# A helical minibinder against a C1q domain protein

The target was a C1q domain protein from Eubacteriales. Its site was a face of β-strands and adjoining loops, where aliphatic side chains lay beside polar ones.

Target sequence: MQVQLQGSSGGTVANNVNVLFDTVINSPSANITYNAGTGTFFVQQPGNYLISWWVNTDGAGAETTVNFGIRVLSGSVFPSVFASSPSPVTTLQLNGSVLLTVTGTPTTFSLFNNSGATVSYGTSDVQANLVIIGLT

The binder was a 70-residue miniprotein with two helices joined by a loop.

Starting sequence: SKELRDQLRQFLQDHQQNIKNLEDQLRRAEQQGAGGRGERRREAAIRHLRRQIEQQQQLQQLVLELLRQS

The predicted pose of the binder on its target:
Amino acid sequence: MQVQLQGSSGGTVANNVNVLFDTVINSPSANITYNAGTGTFFVQQPGNYLISWWVNTDGAGAETTVNFGIRVLSGSVFPSVFASSPSPVTTLQLNGSVLLTVTGTPTTFSLFNNSGATVSYGTSDVQANLVIIGLT
Amino acid sequence: SKELRDQLRQFLQDHQQNIKNLEDQLRRAEQQGAGGRGERRREAAIRHLRRQIEQQQQLQQLVLELLRQS
């Protein structure tokens, strides 16, 4: 599955809030579904999954490090994977990836802002991208 | 499976373009002149871009290995 955030004009994401991807690029399997209202992904089968994501940011207010990561909201408990950058006054792309092992189902996860502050999205045509691939 | 191999190949194609875009951003940042506060932001951006390129190259190698095993 691939999803993108394309239409976040003047957009921000508050601390502890999910990235709300608004465009489904590809959804080849019913095993992996996405809820655009909540920014949540559902995985129905156990196995290993590759998750790769990036976010274009214009920084946060004040002197905070910009931080985004994957969190598991239900199912099996896994370590969250985070990527961070200096709190830039310029647009910087954050990239992150994880090999997620799903043992209990359904498993729900999201990409979320963990910066401790509201983050501005970059001014690019695509502000965020996420790919998830079932490996097993 | 054929579906997995096709997904991994499509990912690699898009991922190679993303690495190239990051390398272009790094090259532009290295060529820019700046002073004062602009110089610190430039240095931080260069360090960030180099780390991101290295991490994305490692992911590329992982996916190439997965493709070879699939």

All structures and outcomes here were computed, with predictions rather than laboratory measurements deciding each comparison. Each round edited the current lead, initially the starting design, and edits were carried forward only when predicted binding improved.

## The aliphatic patch and the polar strand

In the starting model, binder Leu4, Gln7, Leu8, Phe11 and Leu66 covered a patch formed by target Val131, Ile133 and Leu135. Binder Asn18, His48 and Gln52 made hydrogen bonds to the strand carrying target Gln93 and Asn95.

In round 1, the binder was modified through p.Leu8Tyr + p.His48Val, and its predicted affinity fell. Binder Tyr8 still rested on target Ile133. Binder His48 had packed against target Leu92 and hydrogen-bonded to the Gln93 backbone, whereas valine, whose side chain cannot form that bond, met target Ser85 instead. This loss may have outweighed new packing elsewhere, although neither edit was tested alone.

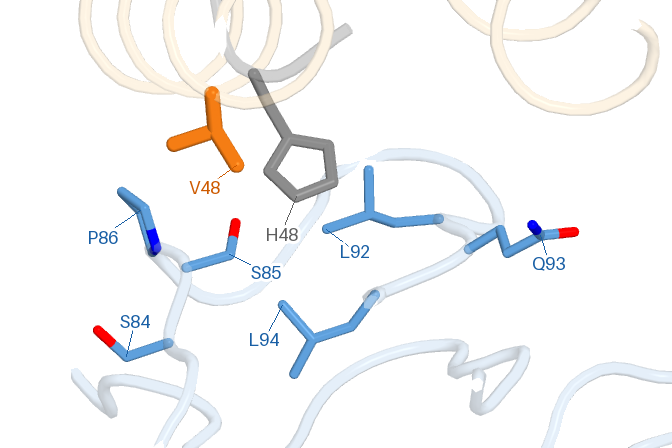
The p.His48Val edit near target Ser85, Leu92 and Gln93, with the old side chain gray, the new one orange and target residues blue. The close-ups each come from a single predicted structure, whose polar contacts are dashed; a bond that most other predictions lack is treated as absent in the text.

As a variant of the current lead, round 2's p.Leu4Ala + p.Leu8Trp + p.Arg51Phe + p.Leu59Met was predicted to be a far weaker binder. It could not be placed reliably, so its contacts were unknown. Binder Leu4 and Leu8 had covered target Leu135 and Ile133, and shrinking one while enlarging the other may have spoiled that fit.

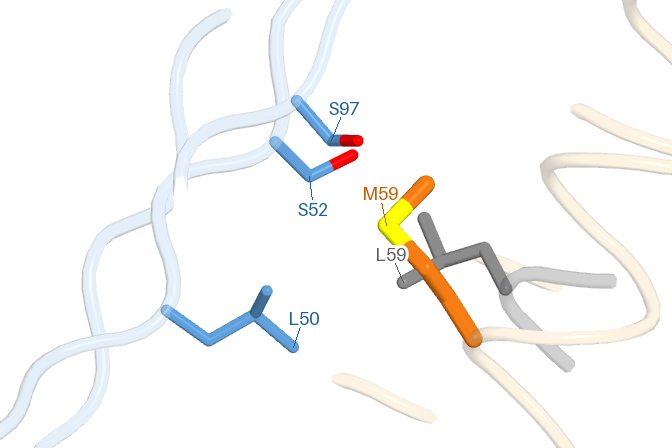
The p.Leu59Met edit beside target Leu50, Ser52 and Ser97.

In round 3, the p.Leu4Ser + p.Asn18Gln + p.Leu59Ile + p.Leu66Lys variant's modelled grip was much looser than before. No trustworthy arrangement emerged. Both binder leucines on target Leu135 had become polar, plausibly removing its hydrophobic cover, and the binder amide that had bonded to target Gln93 had been lengthened.

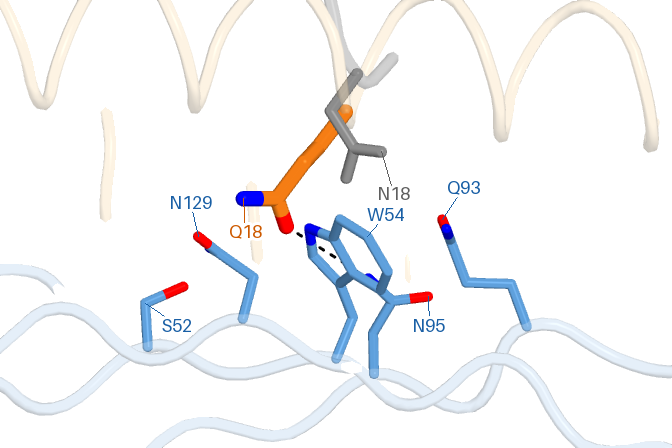
The p.Asn18Gln edit near target Trp54, Gln93 and Asn95.

Round 4's p.Gln7Tyr + p.Gln52Trp + p.Gln55Ser + p.Gln56Thr variant was expected to bind far worse. Binder Gln52 had hydrogen-bonded to the backbone and side chain of target Asn95, with binder Gln56 packed alongside. A bulky indole may have crowded this spot, but the variant's position was too uncertain to tell.

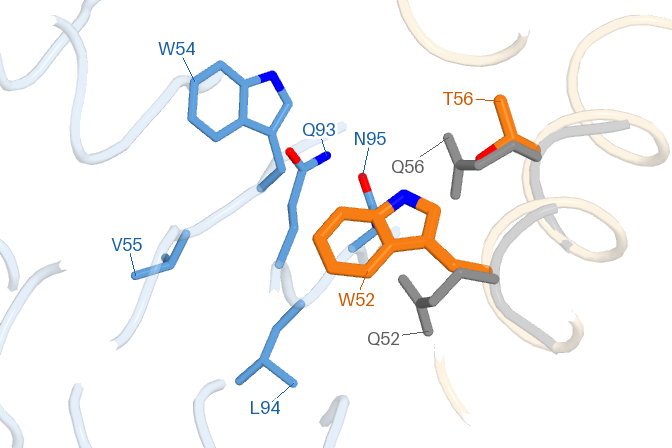
The p.Gln52Trp + p.Gln56Thr edits near target Leu94 and Asn95, overlaid on the earlier design's pose.

Round 5 introduced p.Leu8Ile + p.Gln52Phe + p.Gln56Met + p.Leu62Val, and computed affinity dropped sharply. The complex was left unresolved. Hydrophobic replacements for binder Gln52 and Gln56 might have buried the amide of target Asn95 without a partner, though the other edits could also have contributed.

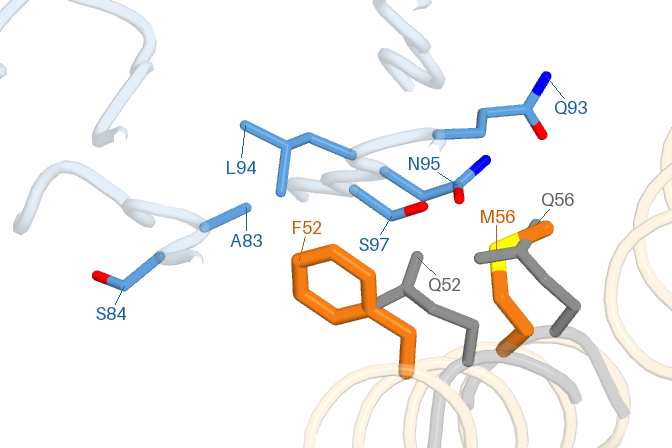
The p.Gln52Phe + p.Gln56Met edits near target Leu94, Asn95 and Ser97.

## Around target Ile133 and Leu135

In round 6, p.Leu4Pro + p.Gln7Asn made a far weaker predicted binder than the current lead. No dependable contacts could be assigned. Proline may have distorted the first helix where it met target Leu135, while asparagine offered less reach than binder Gln7, which had touched target Pro28 and Ile133.

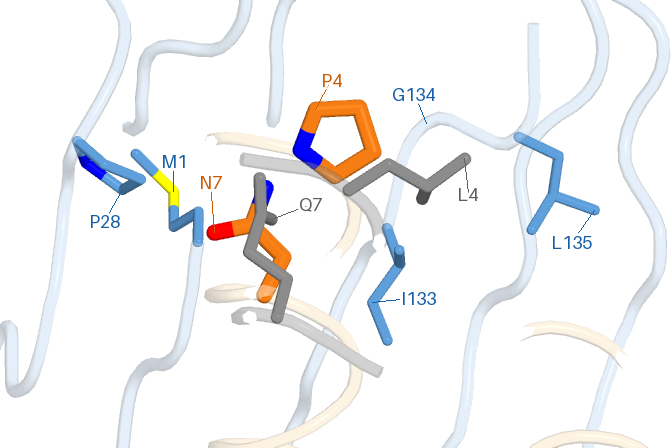
The p.Leu4Pro + p.Gln7Asn edits near target Pro28, Ile133 and Leu135.

The p.Leu8Lys + p.Gln52Asn variant of round 7 had a much looser modelled grip. Binder Lys8 only grazed target Ile133, where leucine had packed, suggesting that a charge suited this patch poorly. Binder Asn52 still bonded to the side chain of target Asn95 but no longer to its backbone. Although the first helix gained contacts elsewhere, the second lost others, including the bond from binder His48 to target Gln93.

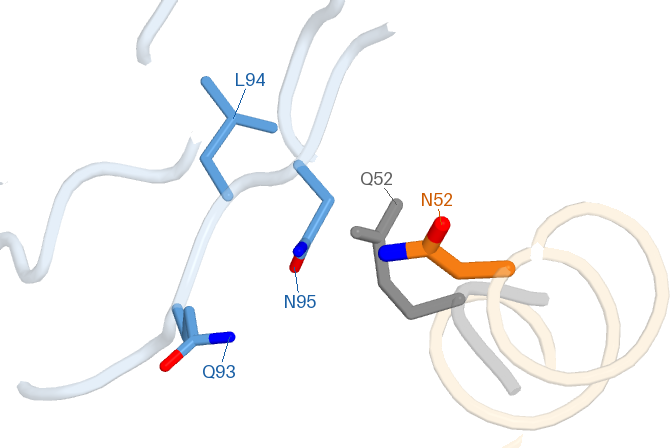
The p.Gln52Asn edit beside target Gln93, Leu94 and Asn95.

Round 8's p.Leu4Arg + p.Gln55Lys variant was predicted to bind much worse. Its placement was uncertain. Binder Gln55 had made no lasting target contact, so the likelier cause was a charged arginine replacing the leucine against target Leu135.

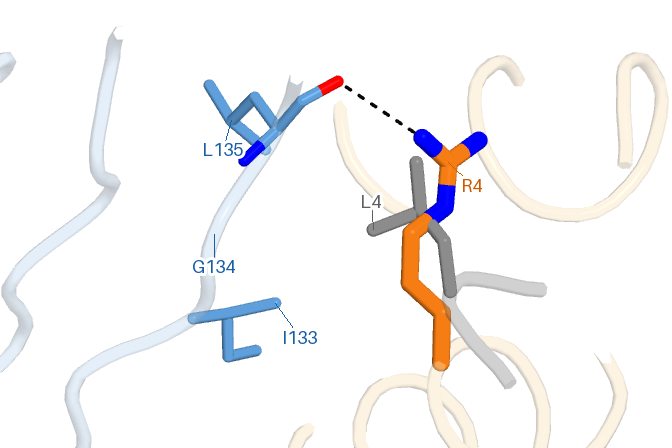
The p.Leu4Arg edit beside target Ile133, Gly134 and Leu135.

With p.Leu8Thr + p.Leu62Lys in round 9, predicted affinity fell steeply. No clear binding geometry was found. Threonine offered target Ile133 less nonpolar surface, and lysine replaced a leucine that had brushed target Leu99, so either edit could have weakened hydrophobic packing.

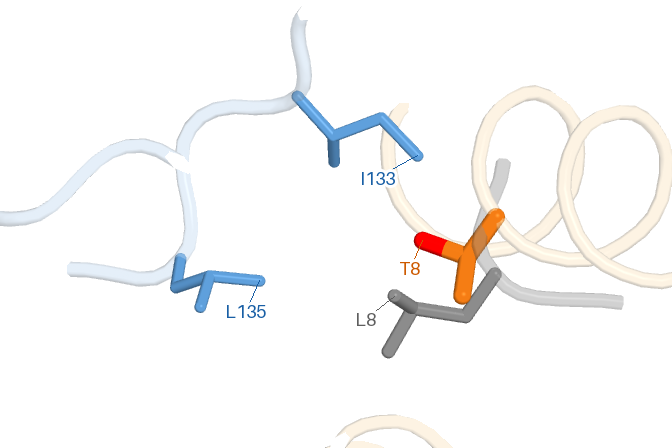
The p.Leu8Thr edit near target Ile133 and Leu135.

Round 10's p.Leu4Ile + p.Gln7Gly + p.Leu8Glu + p.Phe11His was computed to be a far weaker binder. It lacked a credible position on the target. Binder Phe11 had lain across target Ser52, Val131 and Ile133. Histidine and glutamate presumably made this binder face too polar, while glycine may have loosened the helix.

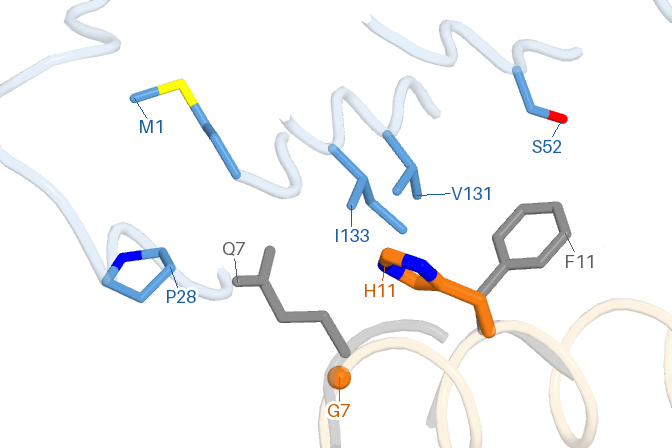
The p.Gln7Gly + p.Phe11His edits near target Pro28, Val131 and Ile133, overlaid on the earlier design's pose.

## The loops bordering the strands

In round 11, the p.His48Arg + p.Arg51Lys variant's predicted grip was far looser. Its contacts could not be established. Binder Arg51 had merely skimmed target Ser84, so the loss of histidine's compact fit against target Leu92 and Gln93 seemed the better explanation, consistent with round 1.

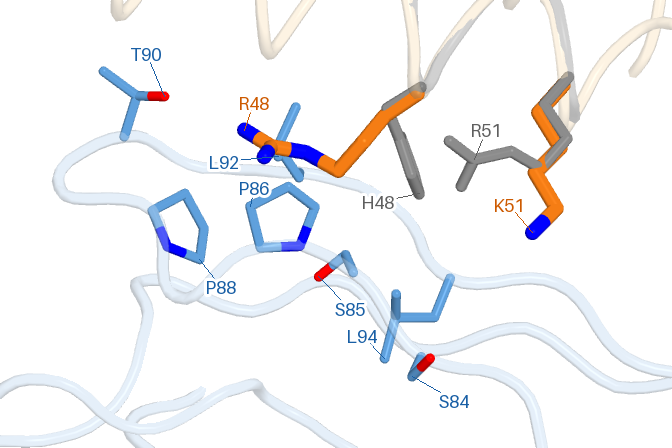
The p.His48Arg + p.Arg51Lys edits near target Ser84 and Leu92, overlaid on the earlier design's pose.

Round 12's p.Gln25Met + p.Arg41Lys variant was expected to bind better and became the current lead. Binder Gln25 had lacked a steady target partner, whereas Met25 packed against target Gln93. Binder Lys41 only grazed target Val89, giving up arginine's packing there and on target Thr90. Methionine's flexible, nonpolar chain may have supplied the gain, but the edits were not separated.

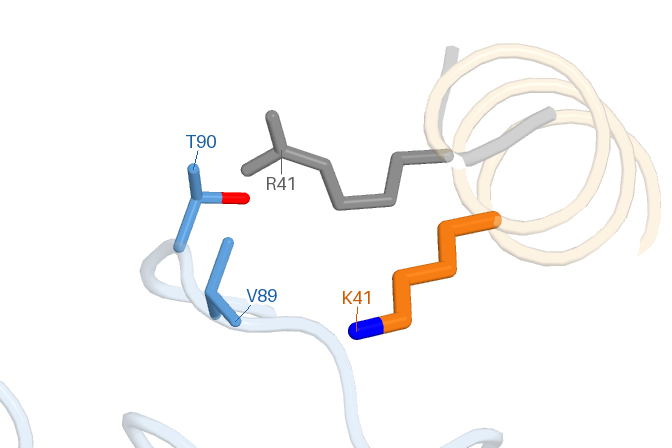
The p.Arg41Lys edit beside target Val89 and Thr90.

Round 13 added p.Glu3Gln + p.Leu62Phe, and predicted affinity rose, so both edits were kept. Binder Glu3 had scarcely reached target Pro28 and Ser29, but Gln3 hydrogen-bonded to the backbone of that proline. An amide can donate a bond to a carbonyl where a carboxylate cannot, which may have helped. Binder Phe62, like the leucine before it, only brushed target Leu99, leaving its contribution unclear.

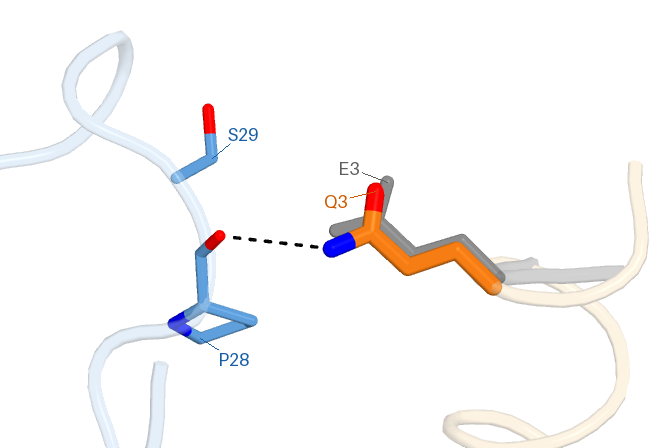
The p.Glu3Gln edit beside target Pro28 and Ser29.

## The face under the first helix

In round 14, p.Gln7Trp + p.Arg37Tyr + p.Ala44Val + p.Ala45Leu gave a much weaker predicted binder than the current lead. No reliable complex emerged. Binder Gln7 had rested on target Ile133 and binder Ala45 on target Leu92, so larger side chains may have overfilled occupied spaces.

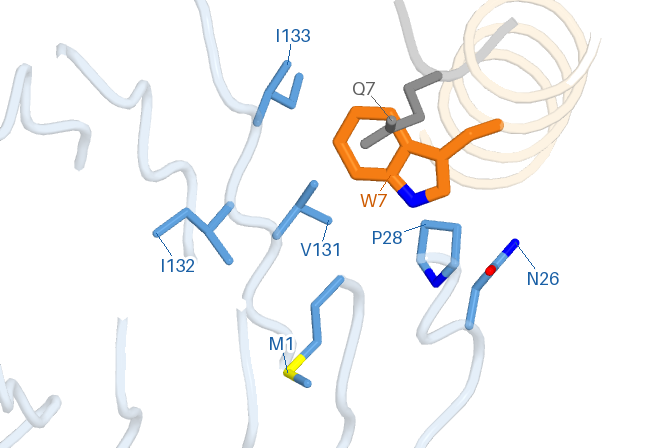
The p.Gln7Trp edit near target Pro28, Val131 and Ile133.

Round 15's p.Gln7Arg + p.Leu22Phe + p.Arg37Leu + p.Leu59Ile variant had a far looser computed grip. In the current lead, binder Gln7, Leu22 and Leu59 packed against target Ile133, Gln93 and Leu50, respectively. Changes in charge, bulk or branching could have disturbed these contacts, but without a dependable structure the cause stayed open.

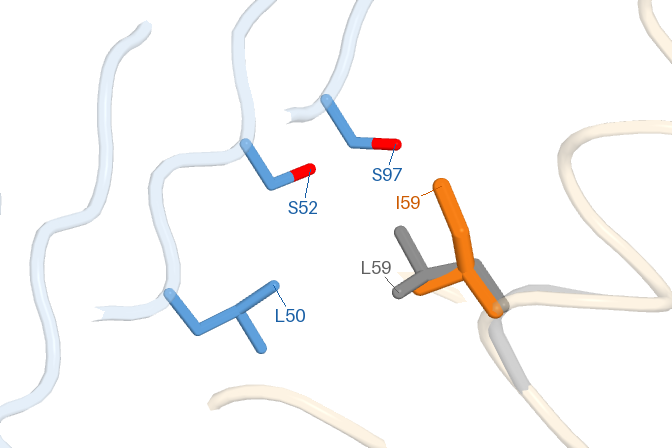
The p.Leu59Ile edit near target Leu50, Ser52 and Ser97, overlaid on the earlier design's pose.

The p.Leu4Tyr + p.Phe11Lys variant of round 16 was predicted to bind far worse. Its orientation remained undefined. Lysine was probably a poor substitute for the ring covering target Val131 and Ile133, and tyrosine may have fitted target Leu135 less well than leucine had.

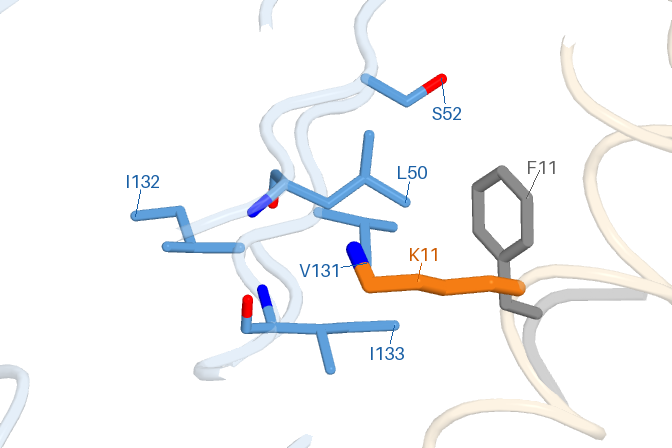
The p.Phe11Lys edit near target Ser52, Val131 and Ile133, overlaid on the earlier design's pose.

## From target Thr91 to Asn95

In round 17, the binder was modified through p.Asp6Arg + p.Ala29Tyr + p.Glu43Gln + p.Gln52Ala, and its predicted affinity rose. Binder Tyr29 hydrogen-bonded to the backbone of target Thr91, where alanine had made no steady contact. Binder Ala52 gave up glutamine's bonds to target Asn95, showing that they were dispensable in this combination. Binder Asn18 also lost a bond to that residue but gained packing on target Trp54, while binder Met25 settled against target Leu92.

Binder positions 6 and 43 had no steady target contact before or after. The tyrosine's reach and the new packing may have outweighed the lost bonds, but no single edit could be credited.

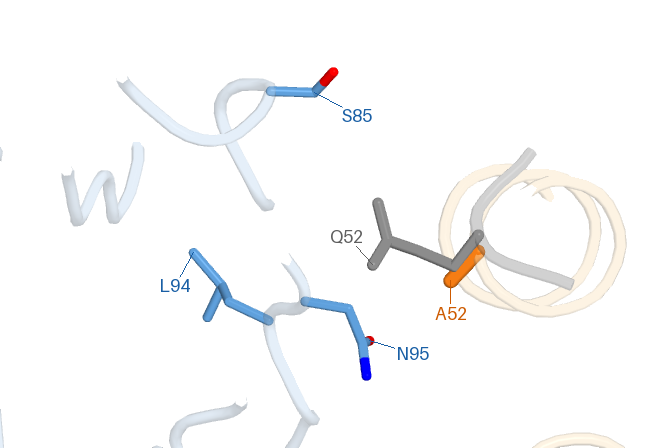
The p.Gln52Ala edit near target Ser85, Leu94 and Asn95.

## The whole interface

Round 17 produced the best design overall, predicted to bind far better than the start. It carried p.Glu3Gln + p.Asp6Arg + p.Gln25Met + p.Ala29Tyr + p.Arg41Lys + p.Glu43Gln + p.Gln52Ala + p.Leu62Phe.

Final sequence: SKQLRRQLRQFLQDHQQNIKNLEDMLRRYEQQGAGGRGERKRQAAIRHLRRAIEQQQQLQQFVLELLRQS

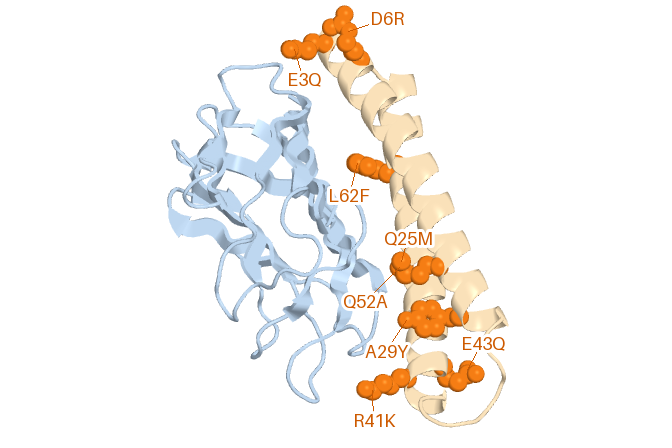
The final complex, with the target pale blue, the binder pale orange and side chains differing from the start as orange spheres.

The predictions favored nonpolar cover for target Val131, Ile133 and Leu135, supplied by binder Leu4, Leu8, Phe11 and Leu66, with Gln7 alongside. Around target Leu92 and Gln93, they favored packing from binder Leu22, Met25 and Leu49 and hydrogen bonds from binder Asn18 and His48. At the edges, the improved designs reached the backbone of target loops with hydrogen-bonding side chains, binder Gln3 and Tyr29.

Because edits always came in groups, the cautions remained inferences. Binder position 52 accepted alanine, whereas variants with aromatic rings there fared badly. The predictions also favored keeping His48, and avoiding charged or helix-breaking residues at binder positions 4, 7, 8 and 11.